# Designing a minibinder for a nuclear transport factor 2 family protein

The target is a nuclear transport factor 2 family protein from Micrococcaceae.

Target sequence: MTQVPLSAAGTLPAAEHRHLIENALALYCLAMDEHDATAAGHLLTDAQLHFKDQPLQTGADAIAGFYAGAFTNPAPTRHLITNLLTQTDGPDITYRATYQRWSLAGTHPACQAIGEYRGRFTPTPERLKWTEHRILQA

Starting binder: SGMTPEEQERELQAQIGIYRSLLIVIGFLEVDDAELQRLIRESRRAYRQLEANGEDEASFIVFQAAVNRVLKRAAELFVDLIG

Co-folded model of the target and the binder:
């Protein structure tokens, strides 16, 4: 892996930060699949949520309200994350990953959407804060 | 019951933001369904009227109802708003 000329070799985050970010994205995907609007709001408490270039809500209650609306009559799904890339950006850590949303509603699982998550975490003395989450559905 | 006028206004603005955001997302999905597209156009019109009326509660109720019809139709089509 280190054979790739990563101009970002000095920009790789600490391994523990990458693990936390990967786990946070997994928890987000679980919240989506479980249709848990409250969990989504809690995860994204400090984050600016975007859809493409459009800023949506901020704050736990507003984000939970958005997802509660989105989860009206939800279909069973499975969200998968692949190709997670994390990089330092000044004091922050950015991420991008491919996601796939699979519907389980029909006779066979079917890929319903493929897209990209991009975003940002900001370290503080107490924790790694999720500060931006952007959804880029193809 | 029990809310001050200031709290009522903040709640109204939060609800407007939520419903506006839901409409934004469903509009970007460009779902090929004539009824859904009609309902989206109705919701956009209701939003413009809400803005023109100074974001009052009565206009919000109309906007909210329009977006709820969009969400109901999207659910019938198994359209997910979540990425």
């Amino acid at each position: 892996m280190t054979q790739v000329p990563l101009s970002a070799a000095g920009t790789l985050p600490a391994a523990e930060h990458r693990h936390l970010i990967e786990n946070a994205l997994a928890l987000y995907c679980l919240a989506m699949d479980e249709h848990d609007a409250t969990a989504a709001g809690h995860l994204l408490t400090d984050a600016q949520l975007h859809f493409k270039d459009q800023p949506l809500q901020t704050g736990a209650d507003a984000i939970a309200g958005f997802y509660a609306g989105a989860f009206t009559n939800p279909a069973p799904t499975r969200h998968l994350i692949t190709n997670l890339l994390t990089q330092t950006d000044g004091p922050d850590i950015t991420y991008r990953a491919t996601y796939q949303r699979w519907s389980l509603a029909g006779t066979h699982p079917a890929c319903q959407a493929i897209g990209e998550y991009r975003g940002r975490f900001t370290p503080t003395p107490e924790r790694l804060k999720w500060t931006e989450h952007r959804i880029l559905q193809a | 019951s029990g809310m001050t006028p200031e709290e009522q206004e903040r709640e109204l603005q939060a609800q407007i933001g939520i419903y506006r955001s839901l409409l934004i997302v469903i509009g970007f999905l460009e779902v090929d369904d004539a009824e859904l597209q009609r309902l989206i156009r109705e919701s956009r019109r209701a939003y413009r009227q809400l803005e023109a009326n100074g974001e009052d509660e009565a206009s919000f109720i109309v906007f909210q109802a329009a977006v709820n019809r969009v969400l109901k139709r999207a659910a019938e089509l198994f359209v997910d708003l979540i990425g």

Every structure and binding outcome here is a prediction from a modelled interface, not a measurement.

## The binder's helices and C-terminus

Q: In round 1, does predicted binding survive K72R intact?

A: No, it weakens sharply. Binder Lys72, in the third helix, has no steady contact with the target, yet with arginine there the binder can no longer be placed reliably. The swap preserves the positive charge, and the contacts do not explain the loss. The starting binder remains the parent sequence, the best design so far and the basis for the next swap.

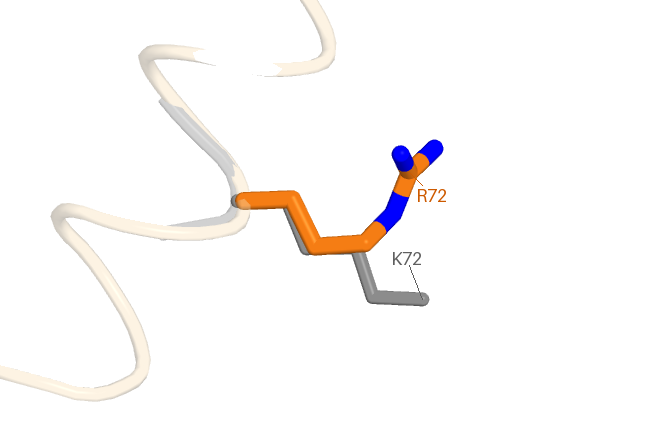
K72R laid onto the parent's pose, with the old side chain gray and the new one orange; target residues, otherwise blue, are too distant to be drawn. Dashes in these pictures mark polar contacts in a single prediction; the discussion ignores those that don't recur across predictions.

Q: If you try A14L in round 2, what outcome would you anticipate?

A: A steep predicted decline, so the swap is dropped. Binder Ala14, in the first helix, makes no lasting target contact, and the leucine variant has no dependable pose. The position lies near the target helix carrying Ala62 and Gly65, where a larger side chain may lack room.

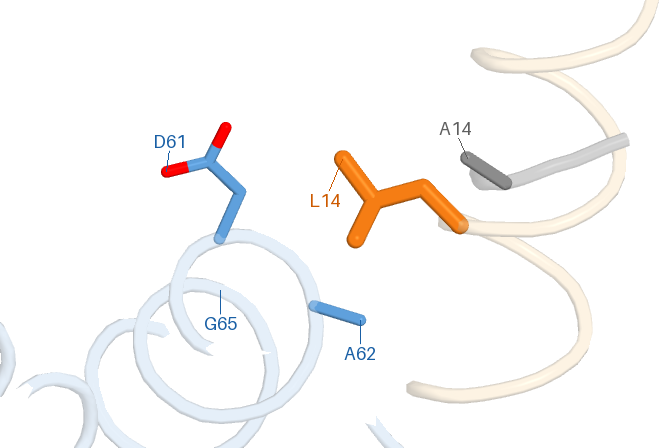
A14L laid onto the parent's pose, with target Asp61, Ala62 and Gly65.

Q: What impact does Q64R/G83D have on binding strength in round 3?

A: Predicted strength increases, and both swaps enter the parent sequence. Binder position 64, in the third helix, has no steady target contact before or after. At the binder's C-terminus, Gly83 offers only a backbone hydrogen bond to target Tyr117. Aspartate keeps it and adds a backbone bond to target Tyr28, hydrogen bonds to Tyr99 and Gln137, packing against Tyr99 and Ile135, and a salt bridge with Arg101.

Elsewhere, binder Ile24 meets target Leu56, and binder Phe28 and Ile82 gain backbone bonds to target Lys52 and His79, respectively. Binder Ala75 leaves target Asn73, and binder Asp80 gives up its own bridge to Arg101. A carboxylate suits a site lined with arginine and hydrogen-bond donors, but neither swap is tested alone, so the gain belongs to the pair.

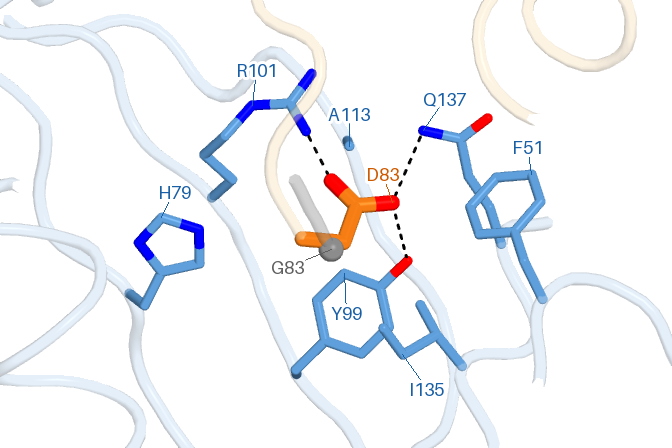
G83D among target His79, Tyr99, Arg101, Ile135 and Gln137.

Q: Does I18T/D83N, in round 4, make the binder bind better?

A: No, it is predicted to bind far worse, and the pair is discarded. In the parent sequence, Ile18 of the first helix rests against target Gly65, while Asp83 pairs with target Arg101. The variant has no trustworthy pose. Threonine offers less hydrophobic surface and asparagine removes the side chain's charge, so either or both could be responsible.

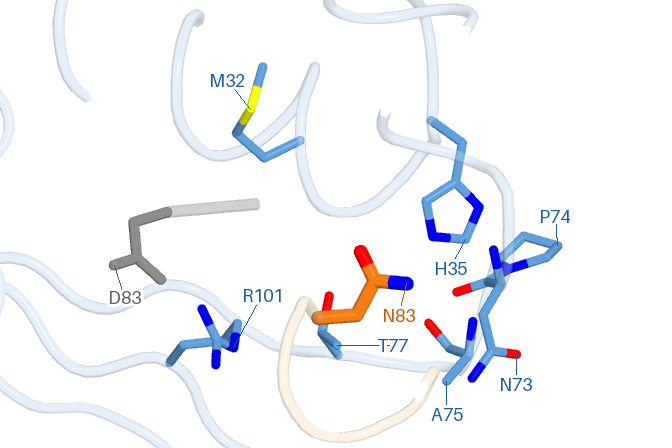
D83N laid onto the parent's pose, with target Met32, His35, Asn73 and Arg101.

## The binder's tail loop

Q: In round 5, does predicted binding come through D80E intact?

A: No, it weakens greatly, and aspartate stays. Binder Asp80, in the loop that ends the chain, only grazes target Asn73, Ala75, Arg101 and Gln112. Glutamate carries the same charge on a longer arm, yet no convincing complex emerges. Such light contacts do not account for so large a loss.

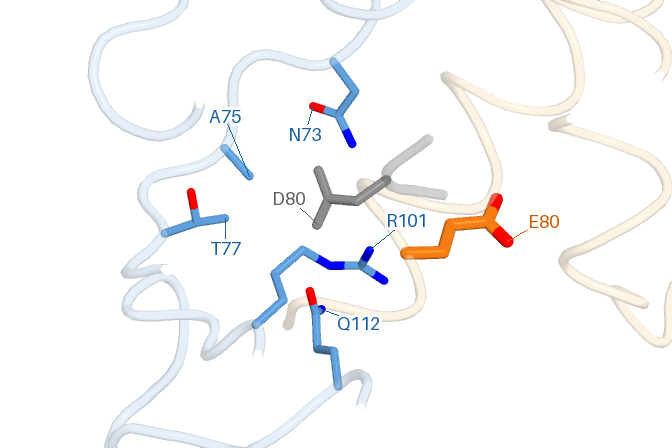
D80E laid onto the parent's pose, near target Asn73, Ala75, Arg101 and Gln112.

Q: What would you anticipate from V79Q/D80Y in round 6?

A: A large predicted decline, leaving the parent sequence unchanged. Binder Val79 just brushes target Asn73, and its neighbor Asp80 is also only lightly engaged. With both replaced, the binder's placement becomes uncertain. A bulky ring or a lost charge might disturb the tail, but the effects of the swaps cannot be separated.

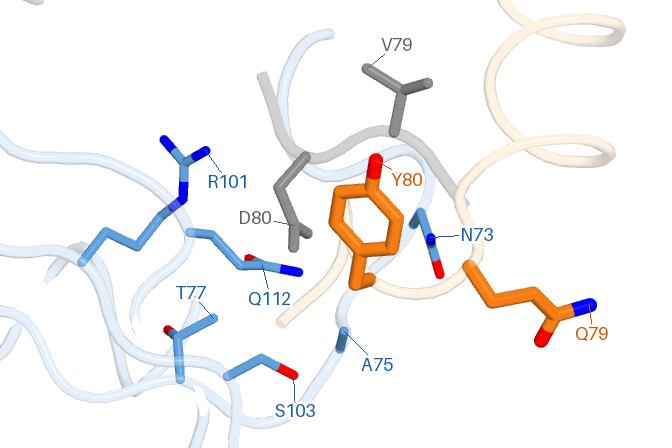
V79Q/D80Y laid onto the parent's pose, near target Asn73, Arg101, Ser103 and Gln112.

Q: How does L81E/I82V affect binding strength in round 7?

A: Computed strength falls sharply, and neither swap is kept. Binder Leu81 lies against target Ala70. Binder Ile82 nestles among target Met32, Tyr67, Ala70 and Phe71, with backbone bonds to His79 and Arg101. The variant cannot be positioned with confidence. Adding a charge beside this largely nonpolar patch while shortening the side chain that fills it plausibly spoils the fit, though each swap's share is unknown.

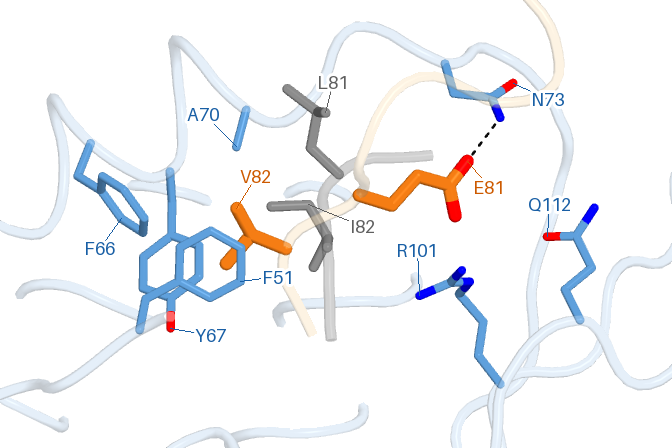
L81E/I82V with target Phe51, Phe66, Tyr67, Ala70 and Arg101.

## The first helix and the loops

Q: A quick one for round 8: does S21A improve binding?

A: No, predicted binding is much worse, so serine stays. From the first helix, binder Ser21 sits against target Leu56 and Phe66 and hydrogen-bonds to Gln57 and the backbone of Leu56. The alanine variant has no reliable pose. Alanine lacks the hydroxyl, which suggests that this small polar group helps align the helix with the target loop.

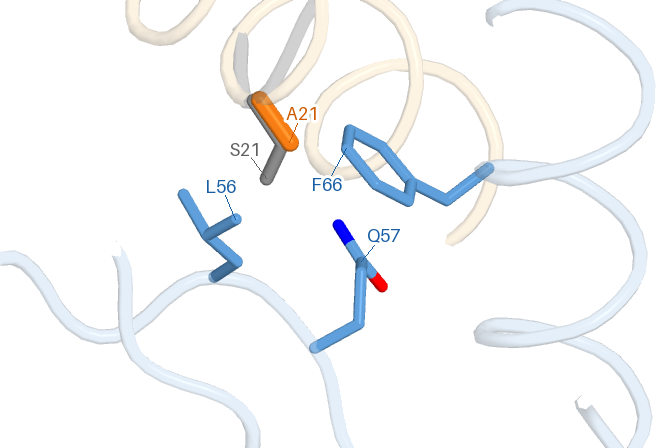
S21A laid onto the parent's pose, beside target Leu56, Gln57 and Phe66.

Q: Does modelled binding survive D80S in round 9?

A: No, it weakens severely, and the swap is set aside. The faint contacts of binder Asp80 around target Asn73 and Arg101 give way to an uncertain complex. Both longer and shorter replacements fare badly in this parent sequence, so aspartate may be supporting the tail's present shape.

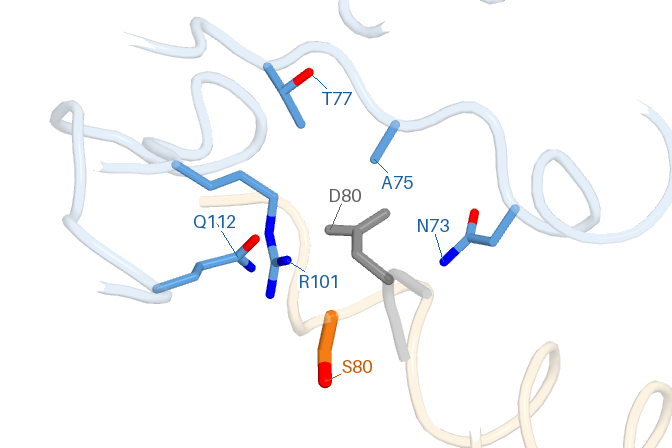
D80S laid onto the parent's pose, near target Asn73, Thr77, Arg101 and Gln112.

Q: If you try L29F in round 10, what would you expect?

A: A large decline in predicted binding, so leucine remains. Binder Leu29, in the loop after the first helix, hardly reaches target Phe51 and Gln137, whereas phenylalanine presses against both. Binder Ala75 regains target Asn73 and binder Asp80 regains its bridge to target Arg101, while binder Phe28 loses its backbone bond to target Lys52. These changes do not explain the decline, and they show that added contact need not mean a better design.

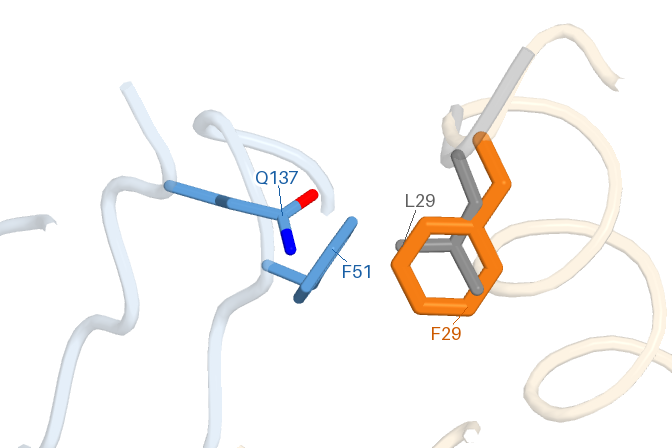
L29F beside target Phe51 and Gln137.

## From the second helix to the tail

Q: What is the impact of Q49E on binding strength in round 11?

A: Predicted strength increases, and Glu49 joins the parent sequence. This position in the binder's second helix makes no steady target contact as either residue. The new charge might act indirectly, but the contacts give no reason for the gain. Binder Phe28 loses its backbone bond to target Lys52 here too, so that bond appears dispensable.

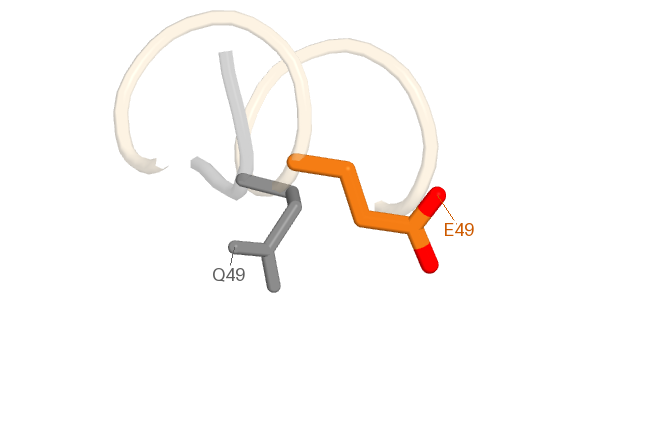
Q49E, with no target residue close enough to be drawn.

Q: Does F78Q, in round 12, make the binder bind better?

A: Yes, predicted binding rises greatly, and the swap is carried forward. Binder Phe78, in the tail loop, has no stable partner on the target, while Gln78 makes a backbone hydrogen bond to target Asn73. Binder Val79 gains a backbone bond to target Thr72, binder Leu81 settles against that same threonine, and binder Leu71 reaches target Gly69. Binder Ile82 meanwhile leaves target Met32, Ala70 and Phe71.

Because the new bonds use the backbone, the side chain probably acts indirectly. A polar residue in place of a hydrophobic ring may let the tail lie differently along the target loop.

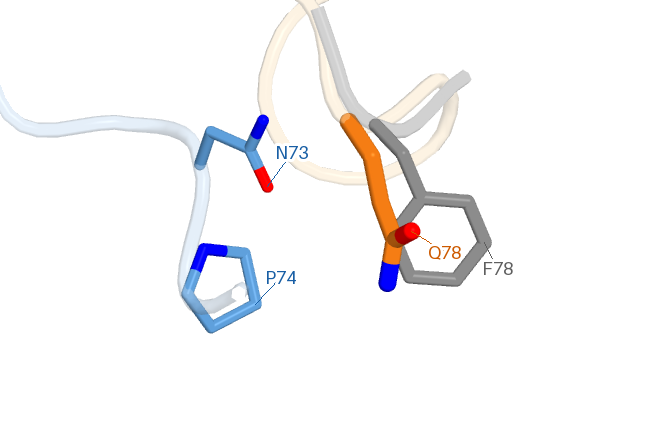
F78Q beside target Asn73 and Pro74.

Q: In round 13, does predicted binding survive L71D?

A: Yes, essentially intact, though without a gain the parent sequence keeps leucine. Binder Leu71, in the third helix, touches target Gly69 and Thr72, and aspartate retains only Thr72. That a charge is tolerated suggests a partly exposed position whose contact with Gly69 contributes little.

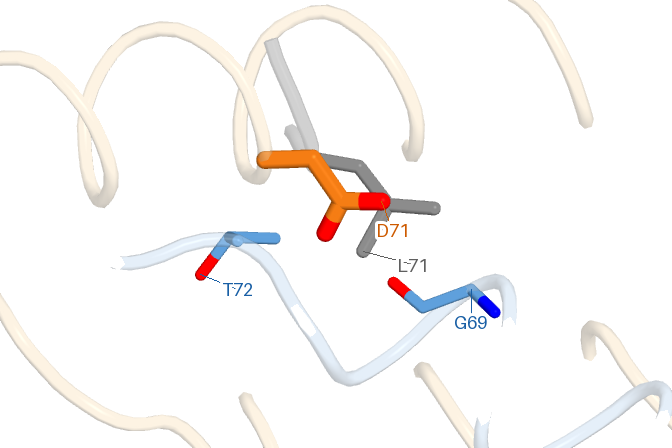
L71D beside target Gly69 and Thr72.

Q: What outcome would you anticipate for L81K in round 14?

A: A steep predicted decline, and the swap is rejected. Binder Leu81 rests on target Ala70 and Thr72. Lysine instead lies against target Asn73 and Arg101 and hydrogen-bonds to the backbones of Asn73 and Ala75. Binder Ile82 picks up target Ala70, but binder Ile18 loses target Ala62, and binder Leu71 loses target Gly69 and Thr72. The new polar bonds seem a poor trade for leucine's nonpolar packing, and a positive charge beside Arg101 may add a penalty.

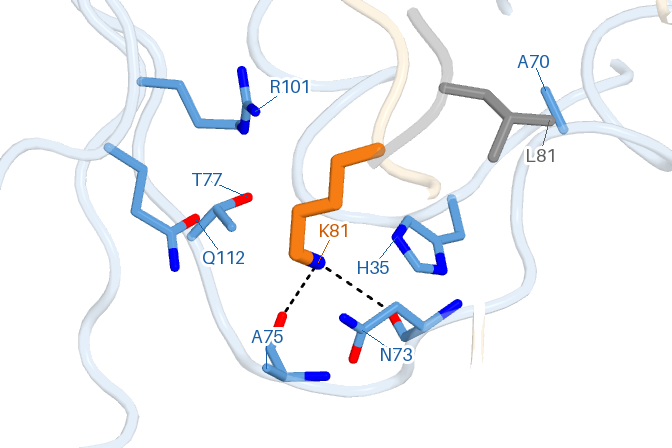
L81K with target Ala70, Asn73, Ala75 and Arg101.

## Along the target's loops

Q: How does S21P affect binding strength in round 15?

A: Modelled strength drops sharply, so the parent sequence stands. Proline keeps binder Ser21's packing against target Leu56 and Phe66 but loses its hydrogen bond to the backbone of Gln57. Farther away, binder Ile18 leaves target Ala62, and binder Asp83 loses its bonds to target Tyr28 and Tyr99. As with alanine, the missing hydroxyl is a likely cause, and proline may also distort the helix.

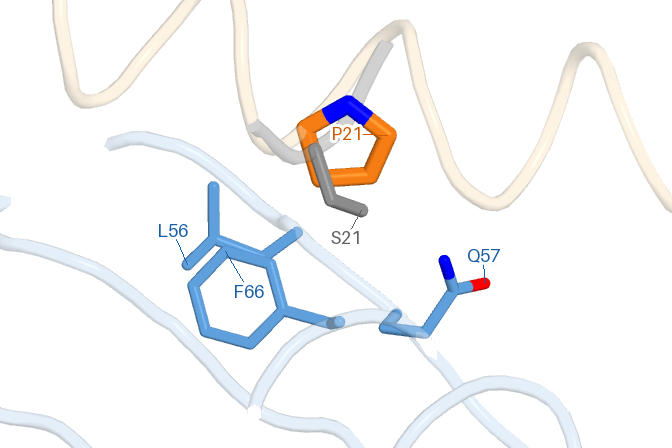
S21P beside target Leu56, Gln57 and Phe66.

Q: A quick one for round 16: does I24F improve binding?

A: No, predicted binding stays about the same, and isoleucine is retained. Binder Ile24, in the first helix, contacts target Gln54 and Leu56, while phenylalanine contacts Phe51 and Gln54. Binder Val25 takes over target Leu56, and binder Phe28 lets go of target Gln54. This hydrophobic face appears to redistribute its packing with little net effect.

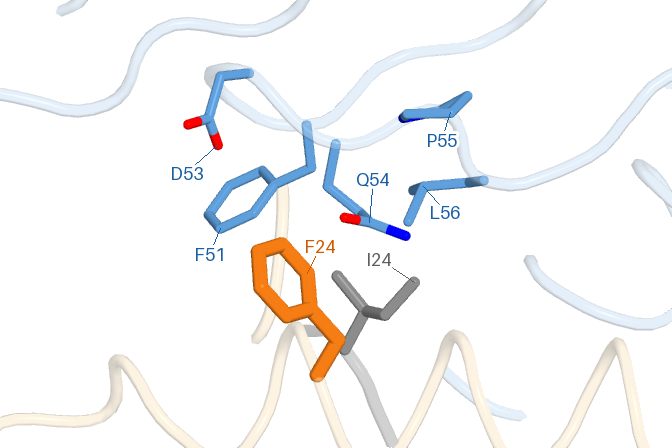
I24F with target Phe51, Gln54, Pro55 and Leu56.

Q: In round 17, does predicted binding come through Q78M intact?

A: No, it weakens greatly, and glutamine stays. The backbone bond from binder Gln78 to target Asn73 disappears, and methionine only skims target Ala75. Binder Asp83 also loses its hydrogen bond to target Gln137. Methionine is close to glutamine in size but hydrophobic like the original phenylalanine, which supports the inference that polarity here helps arrange the tail.

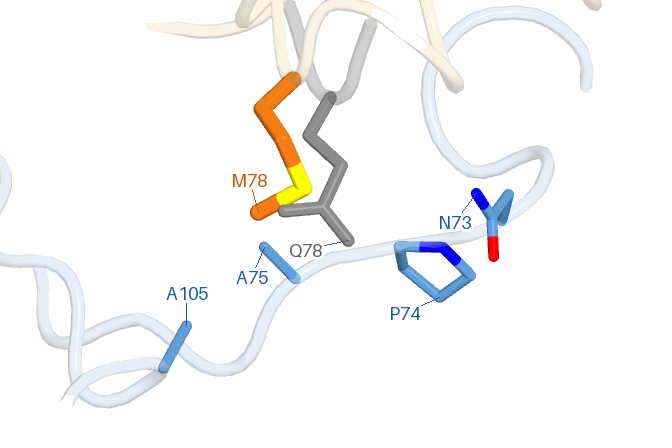
Q78M near target Asn73, Pro74, Ala75 and Ala105.

Q: If you try D80S on the present parent sequence in round 18, what would you anticipate?

A: Essentially no predicted change, so the swap is not adopted. Binder Asp80 now lies against target Asn73 and Arg101, hydrogen-bonding to the former and forming a salt bridge with the latter. Serine keeps only the hydrogen bond, while binder Gln78 gains contact with target Pro74.

The same swap is very costly in round 9, before Q49E and F78Q. Perhaps the tail's added backbone bonds now make it less reliant on aspartate.

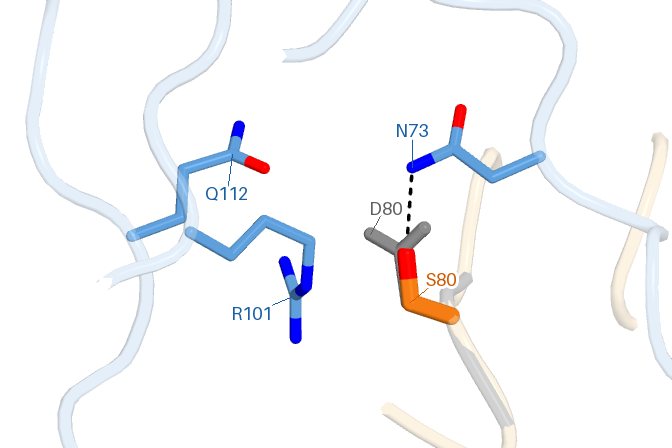
D80S with target Asn73, Arg101 and Gln112.

## The whole interface

The best design is the parent sequence from round 12, carrying Q49E/Q64R/F78Q/G83D. It is predicted to bind far better than the starting binder, and its interface is modelled with confidence.

Final binder: SGMTPEEQERELQAQIGIYRSLLIVIGFLEVDDAELQRLIRESRRAYRELEANGEDEASFIVFRAAVNRVLKRAAELQVDLID

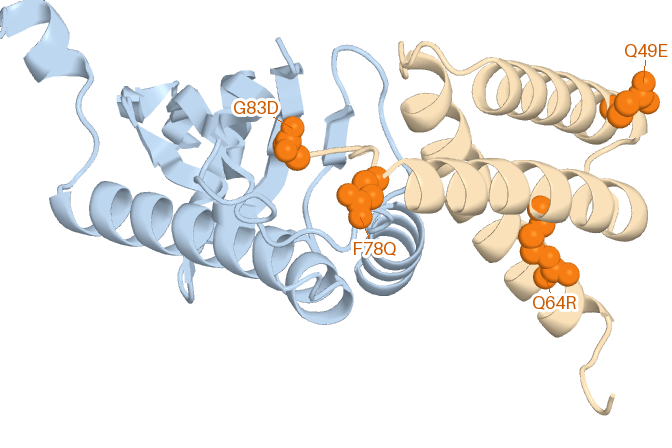
The final complex, with the target pale blue, the binder pale orange and the side chains that differ from the start as orange spheres.

The predictions favor a first helix with a hydrophobic face. Binder Ile18, Leu22, Ile24, Val25 and Phe28 cover the target surface around Phe51, Leu56 and the helix from Ala62 to Ala70. Within that face, position 21 does best as serine, which can hydrogen-bond to the target backbone at Gln57, while position 24 accepts isoleucine or phenylalanine.

They also favor a tail whose backbone bonds to target Thr72 and Asn73, with polar glutamine at binder position 78 and nonpolar Leu81 and Ile82. Binder Asp83 ends the chain among target Tyr28, His79, Tyr99, Arg101, Tyr117 and Gln137, although its predicted benefit is seen only together with Arg64. Binder Glu49 is favored for reasons the contacts do not reveal.

In the binder, the predictions disfavor alanine or proline at 21, phenylalanine or methionine at 78, lysine and possibly any charge at 81, the larger residues tried at 14 and 29, and arginine at 72. Position 71 tolerates aspartate. Position 80 is safest as aspartate, since its tolerance of serine depends on the rest of the sequence.